Target, a DUF3293 domain-containing protein from Acetobacter: MGRVRVLSPALFRAYCLTAYRAGALDVRVGRRARNVTERGDIVFLSACNPGGRRYPDRWNGRMMERLSEQLRRYDYIAGEGRLGRWAESLVAARMPLAKSLCLARLFRQNGVVLVRRDQIARLILLR

Starting binder, a nanobody (VHH): DVQLQASGGGSVQAGGSLRLSCVASQNIFDFFSMGWYRQVPGSQRERVALINNANTRYAGSVEGRFTISRDNAKNSIYLQMNNLKPEDSAVYYCRANYTGYYWGQGTQVTVSS

Predicted starting complex, target first:
């Protein structure tokens, strides 16, 4: 049944080097999140560039609008993932991890970045 | 850090209206949410209204009478309070949900019979 999604070493390294930024949050996979004083899950989630393939900005914008409709009951803020000159729109949302993974699958993403107070930020891959 | 300045409180007779304002020191689009809370002496603060990037939410006791709104250009949220009742008398606080919770100073609302 459950096959763990496998990333190439280069793609995994890119996730670990990416800065996930939204509002005061500036988070990297494998490091403790700063500026998180409230308990509960924060999830970084995108609908852009499914499968890591670059898509046109207009298309990515429409996907982010559709993601926002799915997030209507949750508190979220706009942000970006940045690695050098590369940047991708995303959101940071206060929502349950399980729901965020359902949305990541819907938008054909590889996973989400989970942030909790006083914990190392984690990349959670879809199965 | 985040500073919030609430204003617009005052005294009105029952059935009257007031509009509260809360100005933030930075871009409120970057907050997870903002809201209005109220407190009477001896009680805990209760949430009155919440606004985020997607929607608004209200306590049942004020739904249909109060409207929360925001103006990102002015970094402000507002609470339009209509058909006020003596039970609405309280100190009203604005709050921002950002890196944690940040509170403004209170503004008194007094509704007389």

The target site combines strand residues (Leu25, Ile42, Tyr76, Ile77, Ala92 to Arg94) with loops (Gly23, Ala24, Asn35 to Glu38, Arg72 to Asp75). All mutations are in the binder, numbered sequentially rather than by an antibody scheme. Every structure and binding outcome here is computed, not measured in the lab.

## Step 1: position 29

p.Phe29Asn replaces a CDR1 ring that grazes target Ile77. Taken on its own, it appears to favor predicted binding, and the variant becomes the current lead. Asn29 also just grazes Ile77, so the contacts do not explain the gain.

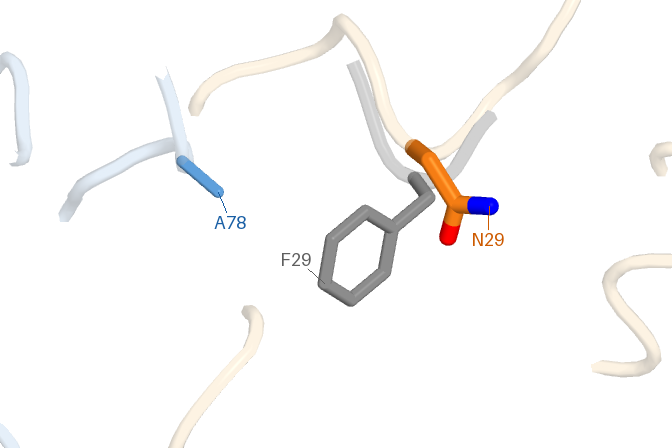
p.Phe29Asn near target Ala78, with the old side chain gray, the new one orange and target residues blue. In every panel, a dashed line is a polar contact in that particular model; the description keeps to bonds found in a majority of the models.

## Step 2: positions 33 and 101

p.Ser33Gly removes a hydroxyl that hydrogen-bonds to target Asp75, while p.Tyr101His replaces a ring that bonds to and rests against target Glu38. The pair is predicted to weaken binding and is dropped. No reliable pose emerges, and either lost side chain could be responsible.

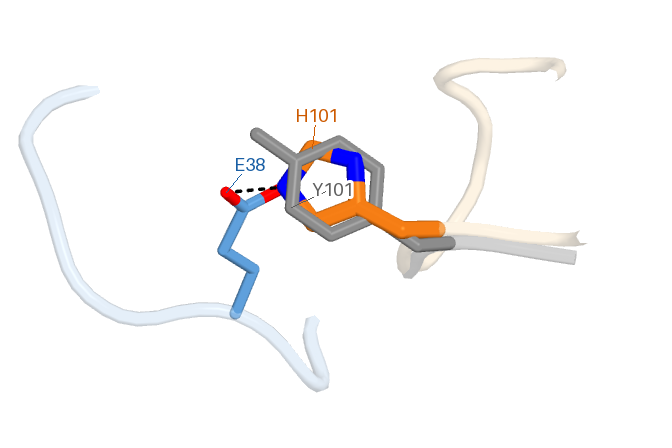
p.Tyr101His beside target Glu38.

## Step 3: positions 30 and 53

p.Asp30Leu changes a residue lying against target Gly23, and p.Asn53Gln lengthens one that hydrogen-bonds to the target's Tyr76 backbone. The binding outlook is likely neutral, so the current lead stays. Leu30 still meets Gly23 and Gln53 leans on Ile77, while binder Asn52 and Asn55 lose their bonds to the target. New packing may offset the lost hydrogen bonds.

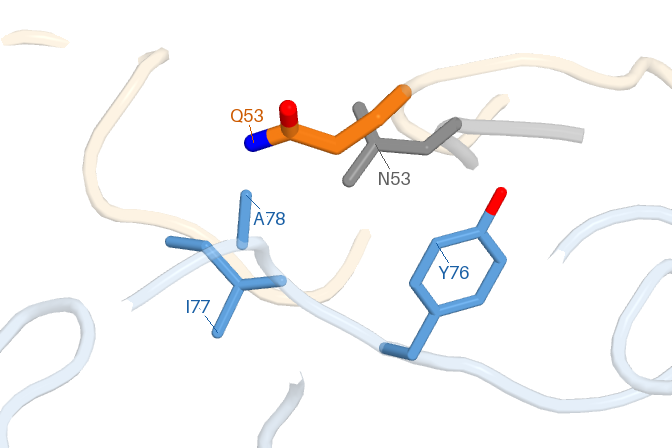
p.Asn53Gln with target Tyr76, Ile77 and Ala78.

## Step 4: positions 100 and 101

p.Gly100Val alters a CDR3 residue whose backbone bonds to target Thr37, and p.Tyr101Ile removes the ring on target Glu38. Together they strongly disfavor modelled binding and are discarded. The binder finds no convincing placement. Branched side chains may distort this loop, though neither is tested alone.

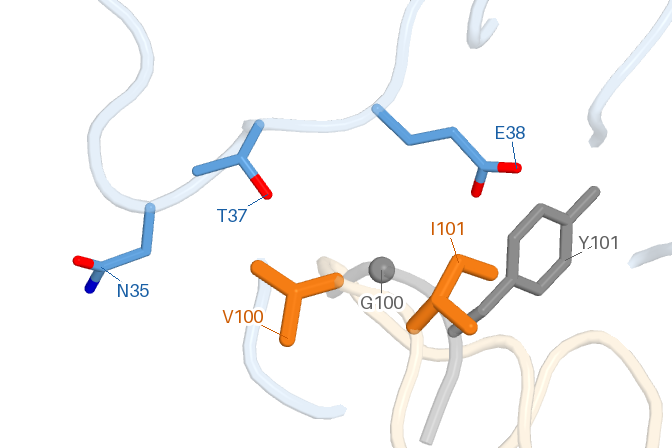
p.Gly100Val and p.Tyr101Ile with target Asn35, Thr37 and Glu38.

## Step 5: position 97

p.Asn97Asp charges a CDR3 residue that touches and hydrogen-bonds to target Arg94. By itself it appears to improve predicted binding, and it joins the current lead. Asp97 forms a salt bridge with Arg94, which probably outweighs repulsion from nearby target Asp75. Binder Thr99 gains a bond to the target's Asn35 backbone, while binder Ser33 loses its bond to Asp75.

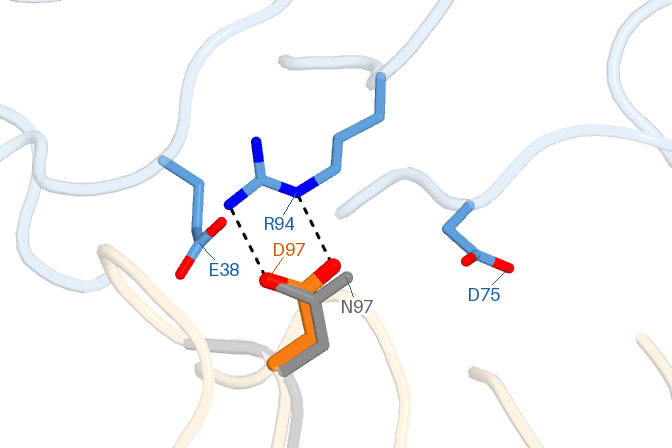
p.Asn97Asp with target Glu38, Asp75 and Arg94.

## Step 6: position 99

p.Thr99Ser trims a methyl from a residue that contacts target Asn35, bonds to its backbone and pairs backbone to backbone with target Thr37. It is predicted to leave binding about unchanged and is not kept. Ser99 preserves these contacts, though another bond to Thr37 goes, suggesting that the hydroxyl and main chain matter more than the methyl.

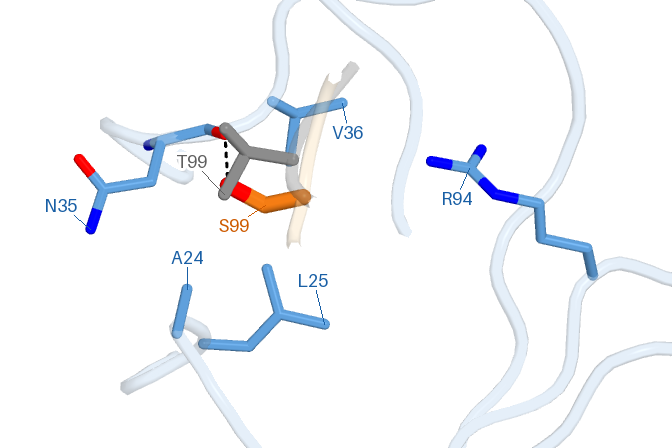
p.Thr99Ser with target Ala24, Leu25, Asn35, Val36 and Arg94.

## Step 7: positions 30 and 97

p.Asp30Arg reverses the charge beside target Gly23, and p.Asp97Phe replaces the salt-bridge partner of target Arg94. The binding outlook is likely negative, and the current lead stands. The pose shifts: Arg30 pairs backbones with target Ala24, Phe97 lies against target Asp75 and Arg94, and binder Phe32 loses touch with both. Losing the salt bridge is a plausible cause.

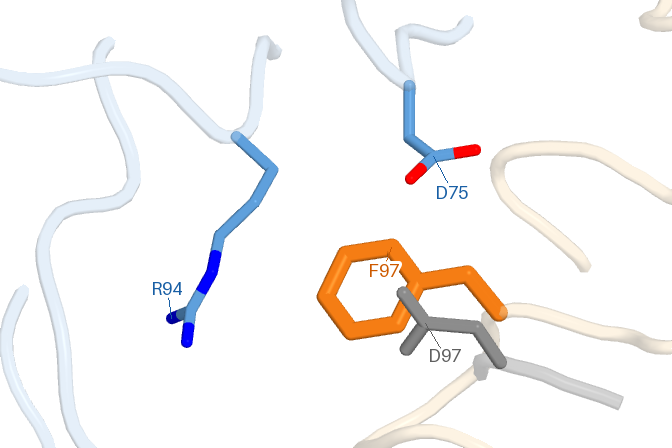
p.Asp97Phe with target Asp75 and Arg94.

## Step 8: position 53

p.Asn53Ser shortens a CDR2 residue that now only brushes target Tyr76 and Ile77. It has a roughly neutral influence on computed binding and is not adopted. Ser53 still skims Tyr76, consistent with a tolerant position at the rim.

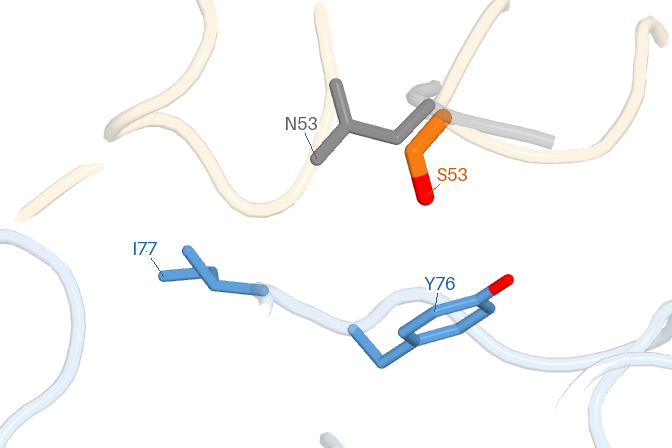
p.Asn53Ser with target Tyr76 and Ile77.

## Step 9: position 52

p.Asn52Asp changes an amide that hydrogen-bonds to target Asp75. Alone, it appears to disfavor predicted binding sharply, and it is rejected. The bond gives way to two neighboring negative charges, which probably repel. Unlike Asp97, Asp52 gains no compensating salt bridge.

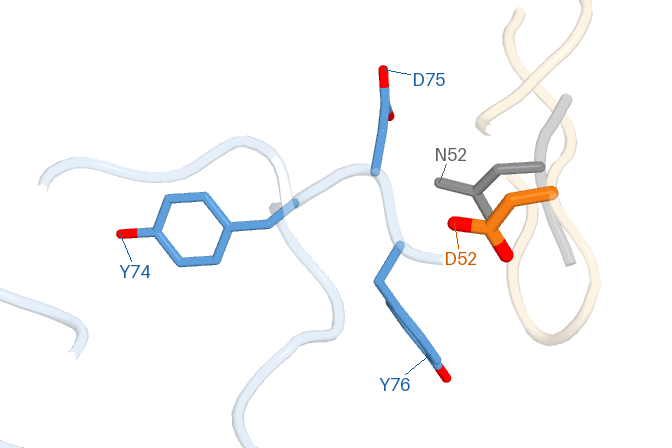
p.Asn52Asp with target Tyr74, Asp75 and Tyr76.

## Step 10: positions 54 and 97

p.Ala54Pro alters a residue resting on target Tyr76, and p.Asp97Leu removes the acid paired with target Arg94. The combination is predicted to weaken binding greatly and is set aside. Pro54 hardly reaches Tyr76, while Leu97 touches target Asp75 and Arg94 with no charge to offer. Either change could account for the drop.

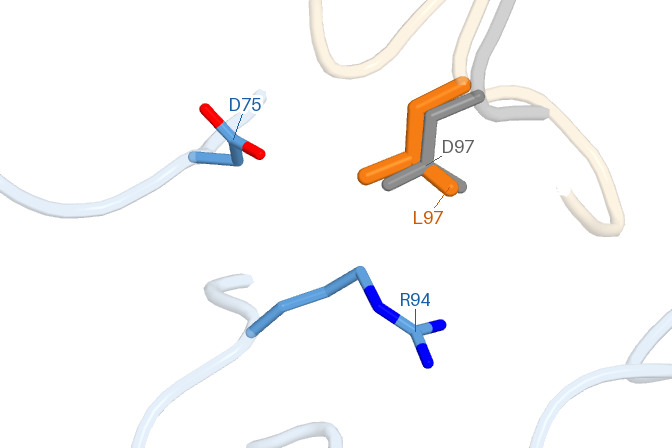
p.Asp97Leu with target Asp75 and Arg94.

## Step 11: position 54

p.Ala54Ile enlarges the small side chain against target Tyr76. The binding outlook is likely very negative, so Ala54 stays. Ile54 spreads across target Tyr76, Ile77 and Ala78, but the binder shifts and, despite new contacts, loses the bonds from its Asn52 to target Asp75 and its Asn55 to target Arg72. The extra bulk seems to push CDR2 out of place.

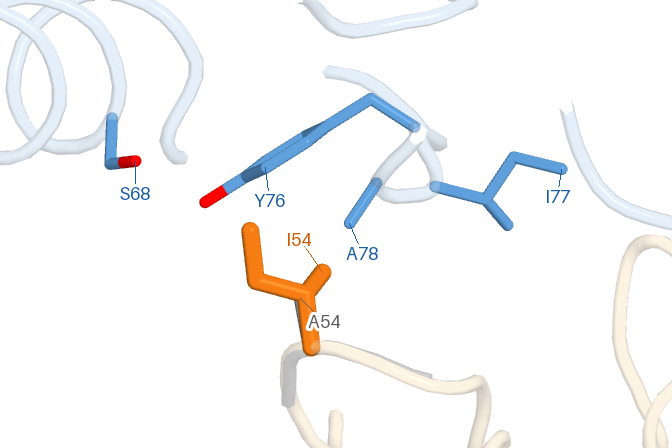
p.Ala54Ile with target Ser68, Tyr76, Ile77 and Ala78, the old binder laid onto the new pose.

## Step 12: position 32

p.Phe32Asn replaces a CDR1 ring nestled among target Ile42, Asp75 to Ile77 and Ala92 to Arg94. It heavily disfavors modelled binding and is dropped. No dependable pose is found, probably because a small polar amide cannot cover this largely hydrophobic patch.

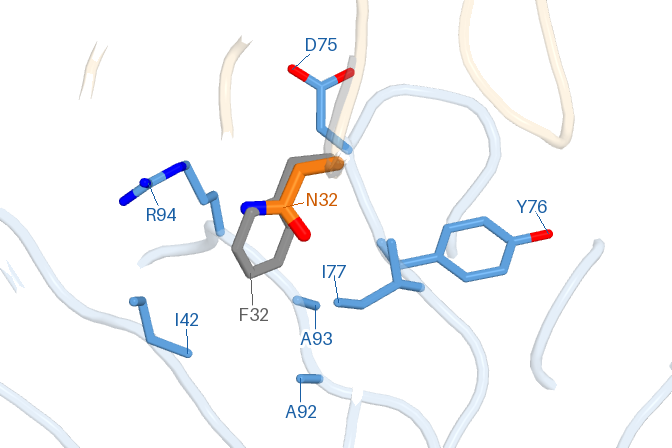
p.Phe32Asn laid onto the earlier design's pose, with target Ile42, Asp75 to Ile77 and Ala92 to Arg94.

## Step 13: position 97

p.Asp97Thr exchanges the acid bridging to target Arg94 for a branched alcohol. On its own it appears to reduce predicted binding steeply, and it is not kept. The model cannot place the binder with confidence. Threonine is uncharged and may reach Arg94 less well than the original asparagine.

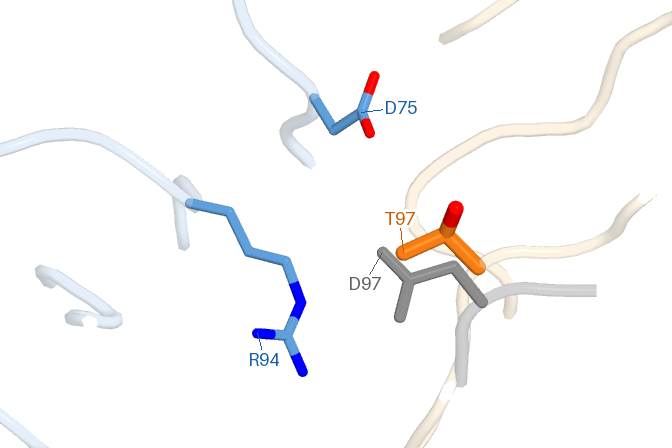
p.Asp97Thr with target Asp75 and Arg94.

## Step 14: position 97

p.Asp97Gly deletes the side chain that pairs with target Arg94. It is predicted to weaken binding severely, leaving the current lead in place. The pose is again uncertain. Glycine offers the arginine no side-chain partner and may also loosen CDR3.

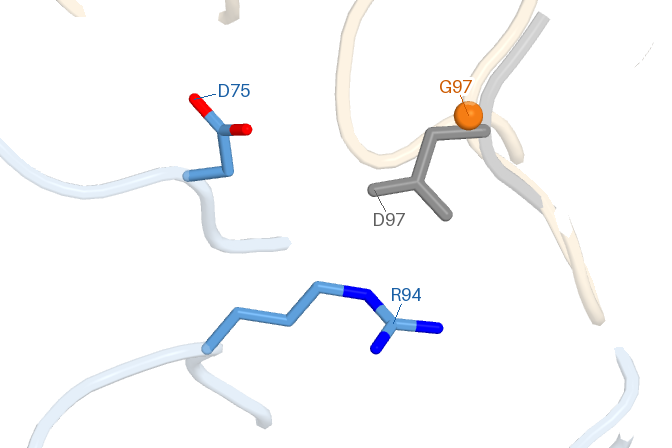
p.Asp97Gly with target Asp75 and Arg94.

## Step 15: position 97

p.Asp97Phe, now alone, puts a ring in place of the acid at target Arg94. The binding outlook is likely strongly negative, and Asp97 is retained. Phe97 touches Arg94 without a salt bridge, and binder Asn55, Arg57 and Thr99 lose polar links to the target. Packing seems a poor substitute for polar pairing. The milder loss in step 7 hints that Arg30 helped there.

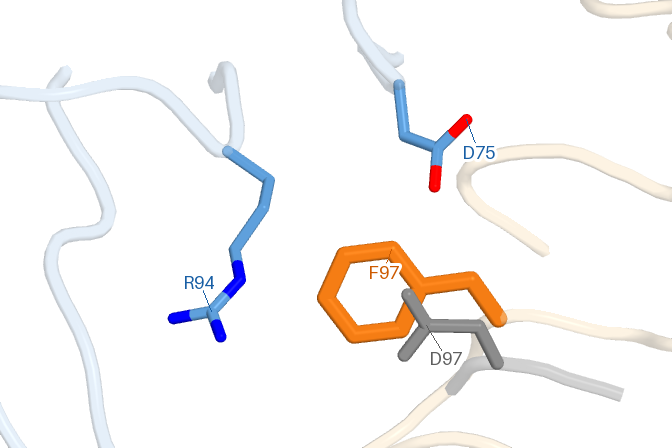
p.Asp97Phe with target Asp75 and Arg94.

## Step 16: positions 32 and 55

p.Phe32Thr shrinks the ring on the target patch around Ile42 and Ile77, and p.Asn55Ser shortens a residue bonded to the target's Arg72 backbone. The pair greatly disfavors computed binding and is discarded. No credible pose results. Given step 12, losing the ring could suffice, though Ser55 may contribute.

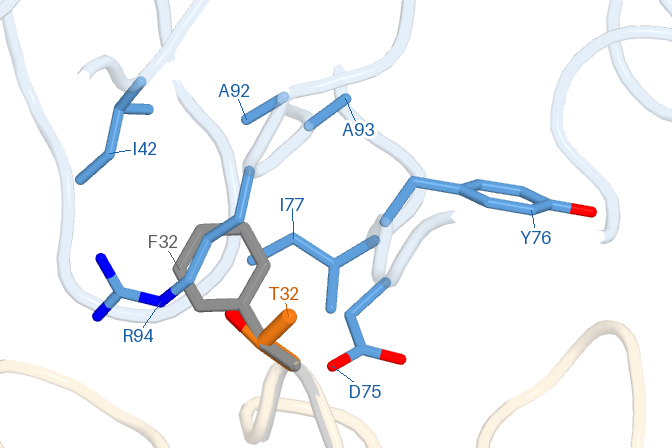
p.Phe32Thr laid onto the earlier design's pose, with target Ile42, Asp75 to Ile77 and Ala92 to Arg94.

## Step 17: positions 30 and 98

p.Asp30Arg changes the residue against target Gly23, while p.Tyr98Asp replaces one that rests on target Ala24 and bonds through its backbone to target Arg94. Taken together, they appear to favor predicted binding, and both enter the current lead. Arg30 now lies on Ala24, Asp98 scarcely touches it, and binder Thr99 gains contact with target Leu25. Removing the ring may let its neighbors settle closer, but neither mutation can be credited alone.

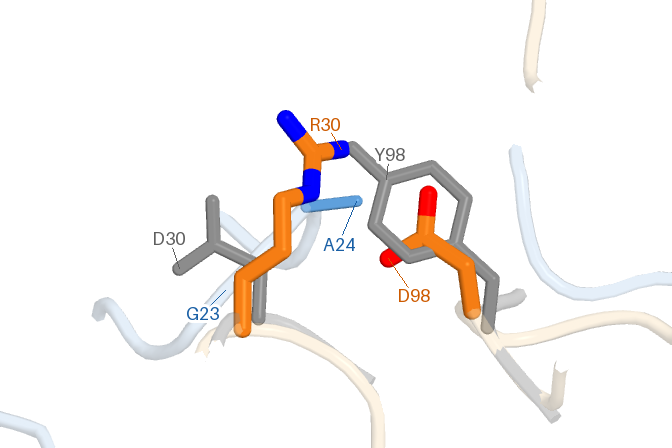
p.Asp30Arg and p.Tyr98Asp with target Gly23 and Ala24.

## The best design and the target's preferences

The best design carries p.Phe29Asn, p.Asp30Arg, p.Asn97Asp and p.Tyr98Asp. It has a confidently modelled interface and is predicted to bind far better than the starting nanobody.

Final sequence: DVQLQASGGGSVQAGGSLRLSCVASQNINRFFSMGWYRQVPGSQRERVALINNANTRYAGSVEGRFTISRDNAKNSIYLQMNNLKPEDSAVYYCRADDTGYYWGQGTQVTVSS

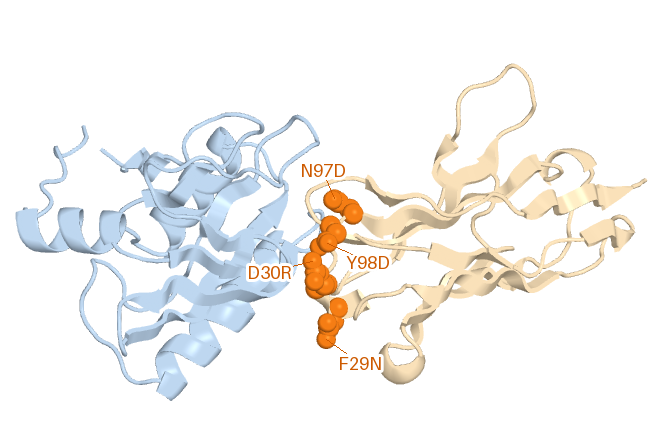
The final complex, target pale blue and binder pale orange, with side chains that differ from the start as orange spheres.

The predictions favor two anchors on the binder: a large hydrophobic ring at 32, on the target patch around Ile42, Ile77 and Ala92, and aspartate at 97, paired with target Arg94. In CDR2 they favor a neutral hydrogen-bond donor at 52, facing target Asp75, and a small alanine at 54, against target Tyr76. At binder position 99, threonine or serine serves along target Asn35 to Thr37.

Binder position 53 looks tolerant, while Asn29 and the Arg30 and Asp98 pair are favored for less certain reasons. Binder Gly100 and Tyr101 are safest kept, though they are changed only in combinations. The predictions argue against a small polar residue at 32, an acid at 52, extra bulk at 54, and any side chain at 97 that cannot make a polar link to target Arg94.